# Refining a minibinder against methylated-DNA--protein-cysteine methyltransferase

The target is a bacterial methylated-DNA--protein-cysteine methyltransferase.

Target sequence: MHPDIDQQDILCRTISSPIGDLVLYADADHLFAIDSISGDHRIRPGRHDENRVLIEAERQLRAYFAGRLQVFDLPLLPAGTDFQLAVWQAMRGIAYGAVLTYGELAALVGGRNKARAVGQAANRNPLLIVIPCHRVIGSDGRLVGFGAGIAIKDLLLRHERGEKVWPPAP

Starting binder sequence: METIWEITQRVLKKRGIPLDKFLNTQPYAIMSIAFIRLVLKGNYSPEEIKQIFNEALDEAEKRMQ

Here is the predicted structure of the unmutated complex.
């Protein structure tokens, strides 16, 4: 948990999505986390309520799943080590529908010999989808490492390539 | 030793492009992937990487006009 967000003002909201339920965590100013209940589930403090950050995050996520949004514009404040933060920020630069390998991401932020450490940082991504760890793949093109599960990673990548992987919203 | 990512951030700062605006702008993001792959494929010096990134930014900005 980010030290600055461990106050009484942490709110959370569960939303449904084509990949299962997502839990969003924010205070009045920043979005801190997006967890998948169907994947690597983390227990975080937060009172079930709404604020402007959570409402806007939900709107953008719905637009993303509908294929209407490719670039998120949300106030993010993930908590991590300096290395984790650098990795997550570099991952934000991977365009919708594009991928990098773990080796390529490692070369970008520190050197190809750090691919394992980069993979560990990517797996600790607190902001599912919005920080696009699903866009990082193995050197042979295989889907490896993803906190929410490789099936969800595959669906997100196919969605971004324009495949109709879930029914449209009613 | 300065990483490729640190070089790009320095160039963005010098050009007055806020990092969040860069990350939230689709033409920049697309050009960034091509830039990254080009630079990783070659043996470019830090100064050459800087020049290549500036050229990619110029191209992306033309497409925004």
């Amino acid at each position: 948990m980010h030290p600055d967000i461990d106050q009484q003002d942490i709110l959370c909201r569960t939303i449904s999505s084509p990949i299962g339920d997502l839990v969003l965590y924010a205070d009045a100013d920043h979005l801190f986390a997006i967890d998948s209940i169907s994947g690597d589930h983390r227990i975080r403090p937060g009172r079930h309520d709404e604020n402007r950050v959570l409402i806007e995050a939900e709107r953008q996520l719905r637009a993303y799943f509908a294929g209407r949004l490719q670039v998120f514009d949300l106030p993010l404040l993930p908590a991590g080590t300096d290395f984790q933060l650098a990795v997550w920020q570099a991952m934000r630069g991977i365009a919708y529908g594009a991928v990098l390998t773990y080796g390529e991401l490692a070369a970008l932020v520190g050197g190809r010999n750090k691919a394992r450490a980069v993979g560990q940082a990517a797996n600790r991504n607190p902001l599912l989808i919005v920080i696009p760890c699903h866009r990082v793949i193995g050197s042979d093109g295989r889907l490896v490492g993803f906190g929410a599960g490789i099936a969800i990673k595959d669906l997100l990548l196919r969605h971004e390539r324009g495949e109709k992987v879930w029914p449209p919203a009613p | 030793m300065e990483t490729i990512w640190e070089i790009t951030q320095r160039v963005l700062k010098k050009r007055g492009i806020p990092l969040d605006k860069f990350l939230n702008t689709q033409p920049y993001a697309i050009m960034s992937i091509a830039f990254i792959r080009l630079v990783l494929k070659g043996n470019y010096s830090p100064e050459e990487i800087k020049q290549i990134f500036n050229e990619a930014l110029d191209e992306a900005e033309k497409r925004m006009q």

All structures and effects described here are predictions from models, and none has been tested experimentally.

## Round 1: Position 33

When binder isoleucine 33 is changed to glutamine, predicted affinity moves sharply upward. Ile33, in the binder's third helix, rests against target Ile94, Ala98 and Leu100. Gln33 lies against target Ala95 and Ala98 and forms a hydrogen bond to the Ala95 backbone. Elsewhere, binder Ile4 gains a backbone hydrogen bond with target Leu108, and some packing contacts rearrange. The likely advantage is that an amide can satisfy a polar backbone group within a largely nonpolar patch, which isoleucine cannot do. This variant becomes the parent sequence, on which further substitutions are made.

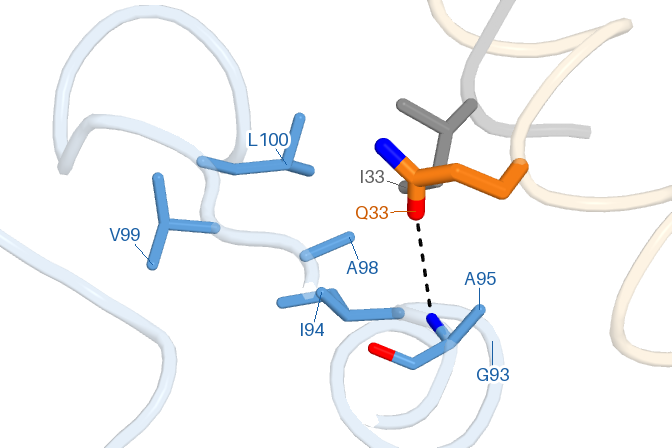
Isoleucine 33 to glutamine, with the old side chain in gray, the new one in orange, and target residues including Ile94, Ala95, Ala98 and Leu100 in blue. The close-ups each come from a single predicted structure, whose polar contacts are dashed; the text counts only contacts that most of the models share.

## Round 2: Position 32

The serine 32 to leucine form of the binder is predicted to grip the target more tightly. Ser32, also in the third helix, hydrogen-bonds to the backbone of target Gly93, whereas Leu32 lies over that residue. Glycine leaves its backbone accessible, and covering it with a nonpolar side chain seems to be worth more than the serine's bond. Leu32 joins Gln33 in the parent sequence.

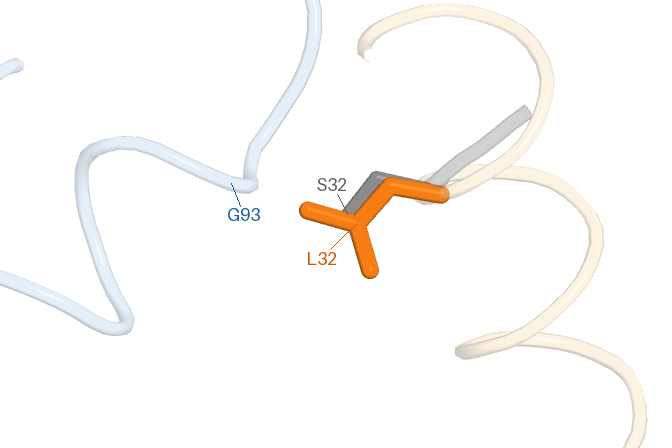
Serine 32 to leucine, beside target Gly93.

## Round 3: Positions 4, 26 and 34

Changing isoleucine 4 to valine, glutamine 26 to leucine and alanine 34 to aspartate would probably compromise binding severely. In the parent sequence, Ile4 touches target Leu108, Gln26 meets target Gln70 and Val71, and Ala34 has no consistent target partner. The variant cannot be placed reliably on the target, so the loss cannot be traced to any one substitution. None is kept.

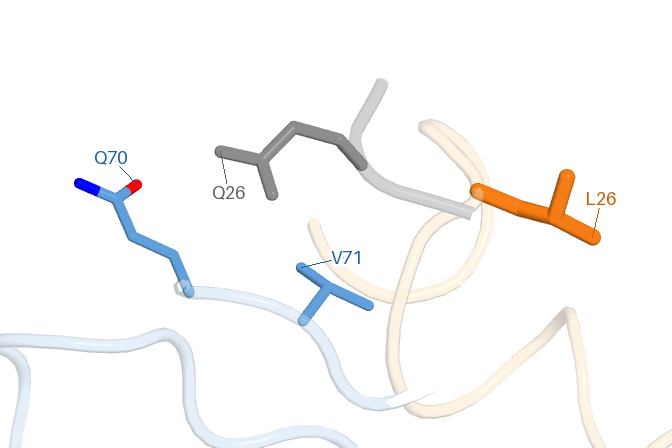
Glutamine 26 to leucine near target Gln70 and Val71, with the variant overlaid on the parent's pose.

## Round 4: Positions 3, 33 and 40

The variant combining threonine 3 to valine, glutamine 33 to alanine and leucine 40 to tryptophan is predicted to be a much weaker binder than the parent sequence. The original residues contact target Val109, Ala95 and Glu104, respectively. Alanine cannot make the glutamine's hydrogen bond, and tryptophan may crowd its site, but no dependable complex emerges to distinguish these possibilities. The parent sequence stands.

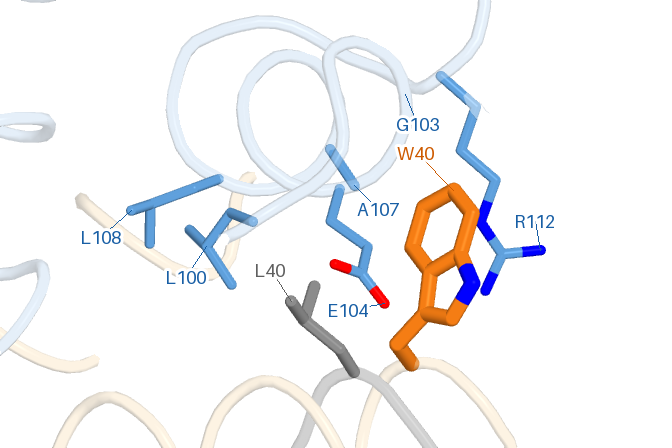
Leucine 40 to tryptophan, with target residues including Glu104, Ala107 and Leu108.

## Round 5: Positions 4, 5 and 20

Under the substitutions isoleucine 4 to tyrosine, tryptophan 5 to valine and aspartate 20 to tryptophan, computed affinity moves steeply downward. They remove the binder ring that covers target Gln89 and Ala90, remove the charge that pairs with target Arg92, and add bulk beside target Leu108. Any of these could matter, and the variant's binding geometry is uncertain. All are discarded.

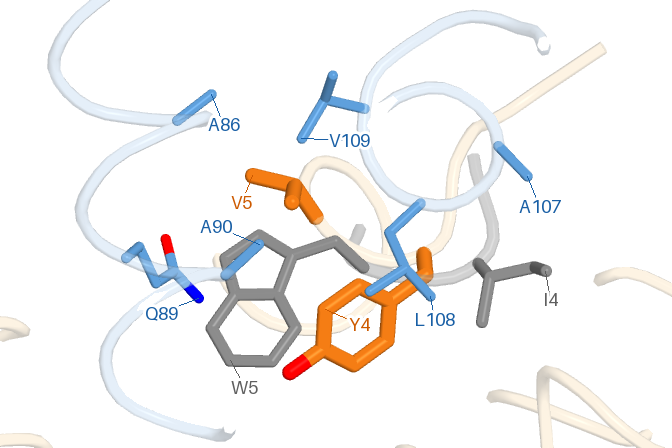
Tryptophan 5 to valine and isoleucine 4 to tyrosine, near target Gln89, Ala90, Leu108 and Val109.

## Round 6: Position 24

The asparagine 24 to valine form is expected to grip the target far less tightly. Asn24, in the binder's second helix, hydrogen-bonds to target Asp73 and Arg92. Valine has no polar group to offer these charged residues, which may explain why the variant finds no well-defined position on the target. Asn24 stays.

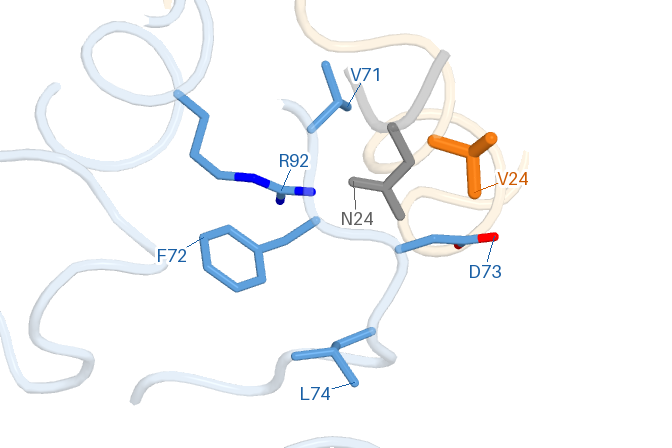
Asparagine 24 to valine near target Asp73 and Arg92, with the variant overlaid on the parent's pose.

## Round 7: Position 5

If tryptophan 5 were changed to serine, binding would probably be badly compromised. Trp5, in the binder's first helix, lays its ring against target Gln89 and Ala90 while its backbone bonds to that of target Leu108. Serine could in principle keep the backbone bond, yet no trustworthy complex is obtained. The broad side chain therefore appears to be an anchor, and Trp5 is retained.

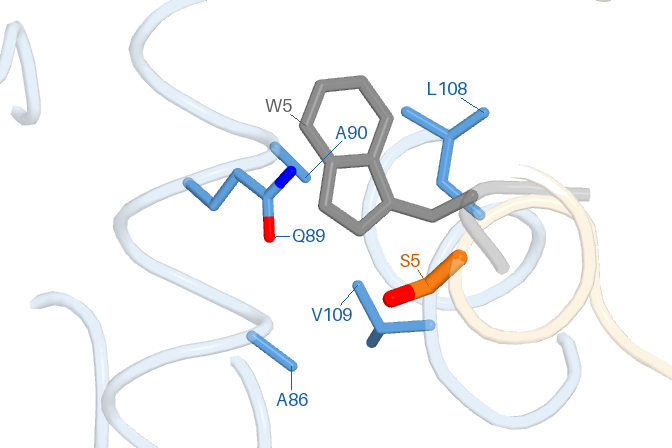
Tryptophan 5 to serine, with target Ala86, Gln89, Ala90, Leu108 and Val109.

## Round 8: Position 23

The leucine 23 to isoleucine variant is modelled as a much weaker binder than the parent sequence. Ile23, in the second helix, keeps the contact with target Arg92 and adds one with Gln89. However, binder Asn24 no longer nestles against target Asp73, and binder Gln33 loses its bond to target Ala95. Moving the side-chain branch nearer the backbone may disturb the fit well beyond the substituted site. Leu23 stays.

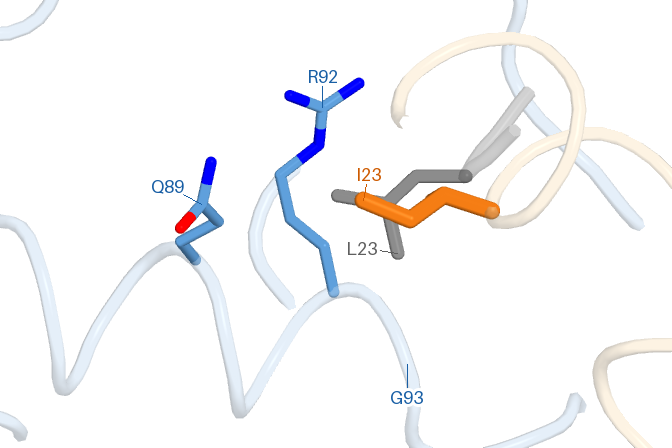
Leucine 23 to isoleucine, beside target Gln89, Arg92 and Gly93.

## Round 9: Position 33

Under glutamine 33 to valine, predicted affinity moves downward. Val33 touches target Ile94, Ala95 and Ala98 but gives up the hydrogen bond to Ala95. Although binder Arg37 and Leu40 gain hydrogen bonds to target Val99 and Arg112, these apparently do not compensate. The result supports the inference from round 1 that this site favors a polar tip, and Gln33 is kept.

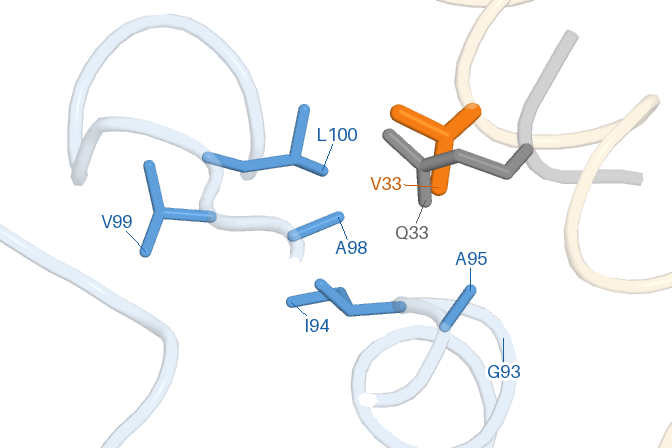
Glutamine 33 to valine, with target residues including Ile94, Ala95 and Ala98.

## Round 10: Positions 3, 8 and 26

With threonine 3 changed to serine, threonine 8 to isoleucine and glutamine 26 to leucine, the binder is predicted to grip the target more tightly. Ser3, in the opening loop, touches target Val109 as threonine does. Position 8, in the first helix, has no lasting target contact in either form. Leu26, in the third helix, stays against target Val71 but loses the hydrogen bond to Gln70.

These contacts do not explain the gain. They do show that Leu26 can be accommodated, which shifts suspicion in round 3 toward Val4 or Asp34. All three substitutions enter the parent sequence.

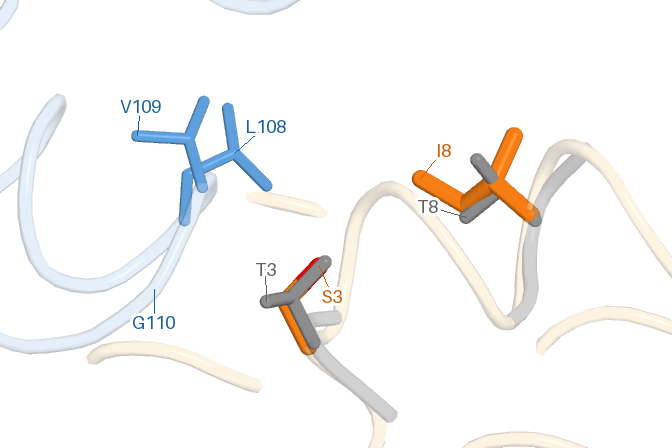
Threonine 3 to serine and threonine 8 to isoleucine, with target Leu108, Val109 and Gly110.

## Round 11: Position 19

If leucine 19 were changed to tryptophan, binding would probably be greatly compromised. Both side chains reach from the binder's second helix to target Gln89, so the contacts give no clear reason. The larger ring may simply fit the available space poorly. Leu19 remains.

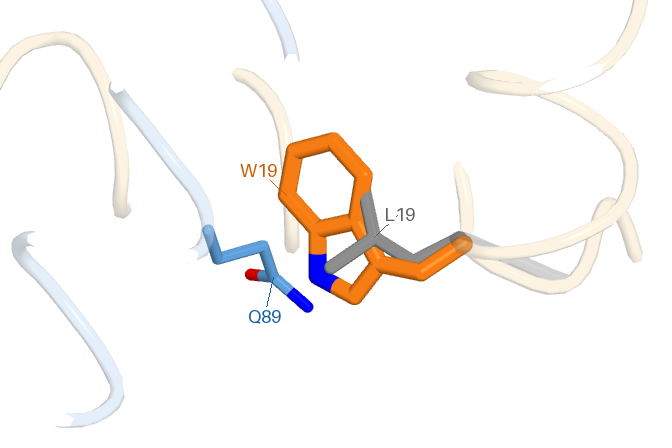
Leucine 19 to tryptophan, beside target Gln89.

## Round 12: Position 26

The leucine 26 to glutamine variant is essentially no different from the parent sequence in predicted binding. Glutamine restores the hydrogen bond to target Gln70 and still touches Val71, so that bond seems to bring little net benefit. Because this reversal isolates one substitution from round 10, the gain there probably comes from Ser3, Ile8 or both. The parent sequence keeps Leu26.

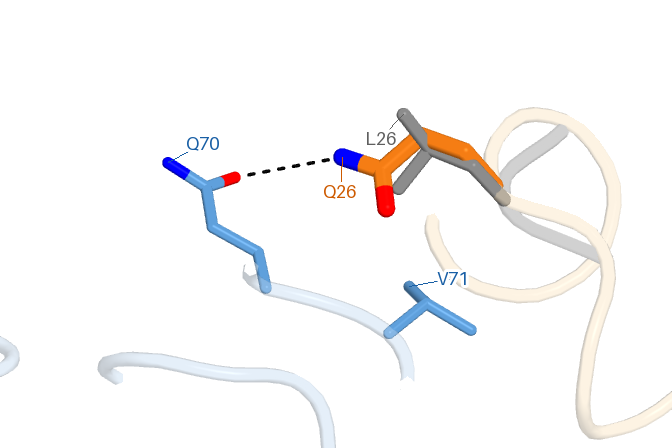
Leucine 26 to glutamine, beside target Gln70 and Val71.

## Round 13: Positions 1, 32 and 33

Under methionine 1 to glutamine, leucine 32 to serine and glutamine 33 to valine, computed affinity moves far downward. Position 1 makes no regular contact with the target in either form. Ser32 trades packing for a hydrogen bond at target Gly93, and Val33 loses the bond to target Ala95. Rounds 2 and 9 disfavor each of these residues separately, so both plausibly contribute. The variant is set aside.

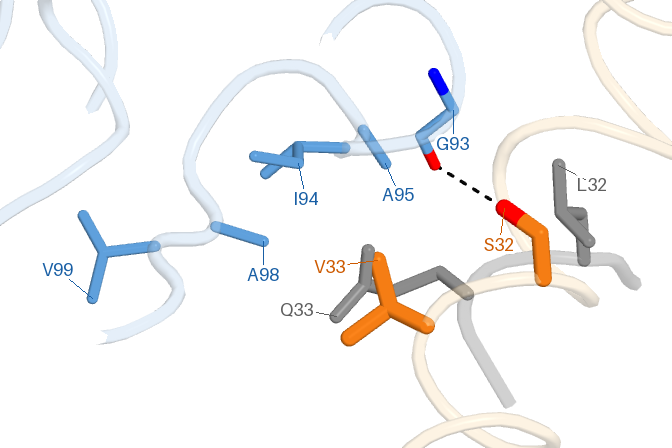
Glutamine 33 to valine and leucine 32 to serine, near target Gly93, Ile94, Ala95 and Ala98.

## Round 14: Position 24

The asparagine 24 to arginine form is predicted to grip the target much less tightly. Arginine might seem a natural partner for target Asp73, but Asn24 also bonds to target Arg92, which would repel another positive charge. No reliable arrangement is found for the variant. Together with round 6, this suggests a preference for a compact, neutral side chain that both donates and accepts hydrogen bonds. Asn24 is retained.

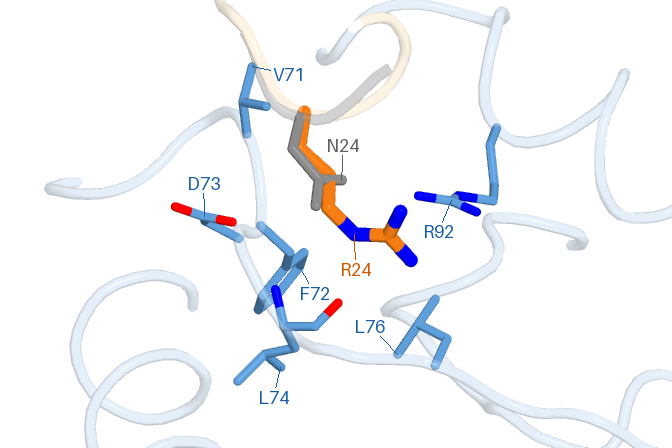
Asparagine 24 to arginine near target Asp73 and Arg92, with the variant overlaid on the parent's pose.

## Round 15: Positions 3, 20 and 23

Changing serine 3 to alanine, aspartate 20 to glycine and leucine 23 to valine would probably compromise binding heavily. In the parent sequence, Ser3 touches target Val109, while Asp20 and Leu23 hold target Arg92 through a salt bridge and packing. Glycine removes the charge, and both glycine and valine are poor helix formers. With no credible complex, however, the individual effects remain unresolved. Nothing is carried forward.

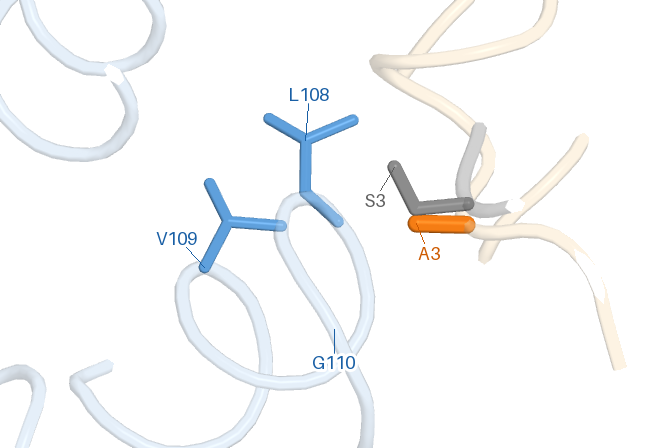
Serine 3 to alanine, with target Leu108, Val109 and Gly110.

## Round 16: Position 4

The isoleucine 4 to tryptophan variant is expected to be a far weaker binder than the parent sequence. Trp4 reaches target Ala107 as well as Leu108 but loses its backbone hydrogen bond to the latter. Binder Trp5 also stops resting against target Leu108 and Val109, and binder Gln33 parts from target Ala98. The added bulk seems to unseat the start of the first helix. Ile4 stays.

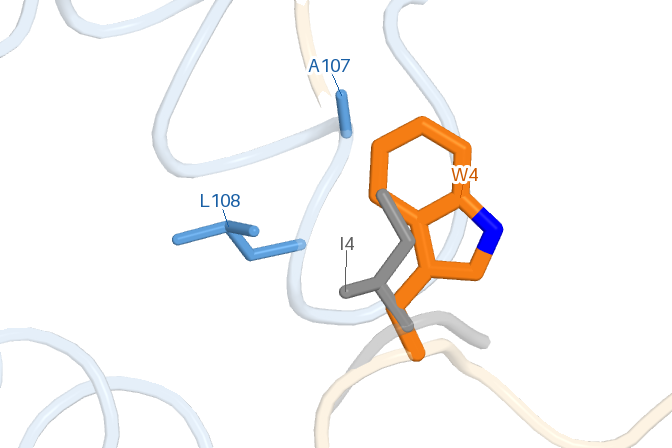
Isoleucine 4 to tryptophan, beside target Ala107 and Leu108.

## Round 17: Position 33

Under glutamine 33 to valine, now in a parent sequence carrying Ser3, Ile8 and Leu26, predicted affinity moves sharply downward. The bond to target Ala95 disappears and the binder shifts, leaving Val33 against target Gly93, Ile94 and Leu100. Binder Trp5 and Leu23 now reach target Ala86, but Ser3, Ile4 and Trp5 lose their packing with target Val109, Leu108 and Gln89, respectively. Gln33 may thus help align the whole binder, and it is kept.

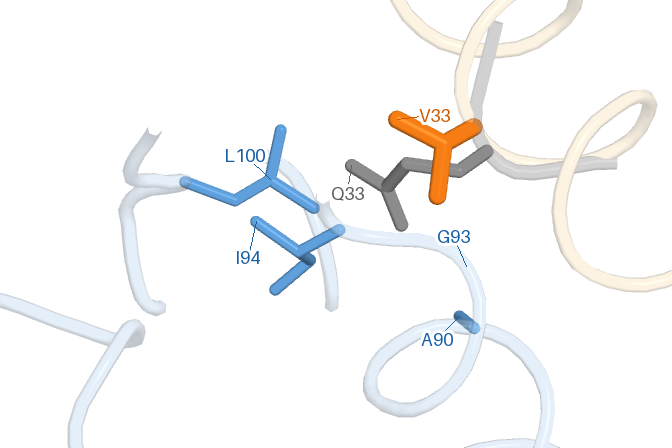
Glutamine 33 to valine near target Ala90, Gly93, Ile94 and Leu100, with the parent binder overlaid on the new pose.

## The resulting design

The best design is the parent sequence established in round 10, which is predicted to bind far better than the starting binder. It carries threonine 3 to serine, threonine 8 to isoleucine, glutamine 26 to leucine, serine 32 to leucine and isoleucine 33 to glutamine.

Final binder sequence: MESIWEIIQRVLKKRGIPLDKFLNTLPYAIMLQAFIRLVLKGNYSPEEIKQIFNEALDEAEKRMQ

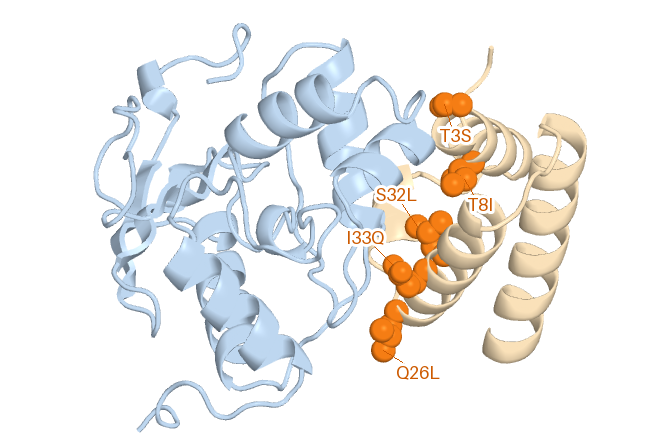
The final complex, with the target in pale blue, the binder in pale orange, and side chains that differ from the start as orange spheres.

## What this target wants from a binder

Along target Gly93 to Ala98, the predictions favor leucine at binder position 32 to cover Gly93 and glutamine at 33 to bond with the Ala95 backbone. Isoleucine and valine at 33 both fare worse. Binder Ile36, Arg37 and Leu40 extend the interface across target Val99 to Leu108, although no round isolates their contributions.

Around target Arg92, the favored binder has leucine at 23 and a small, neutral amide at 24 that also reaches target Asp73. Binder Asp20 adds a salt bridge, whose value is never tested alone. At the binder's amino end, the predictions favor isoleucine at 4 and a broad aromatic ring at 5, with both backbones bonded to target Leu108. Binder Ser3 and Ile8 are best kept together, since their effects are not separated, while position 26 accepts leucine or glutamine.

The predictions argue against enlarging binder positions 4 or 19 to tryptophan, shrinking Trp5, placing a beta-branched residue at 23, or making 24 nonpolar or positively charged. A hydrogen bond is best judged by its site: it appears valuable at binder positions 24 and 33, optional at 26, and less useful than nonpolar packing at 32.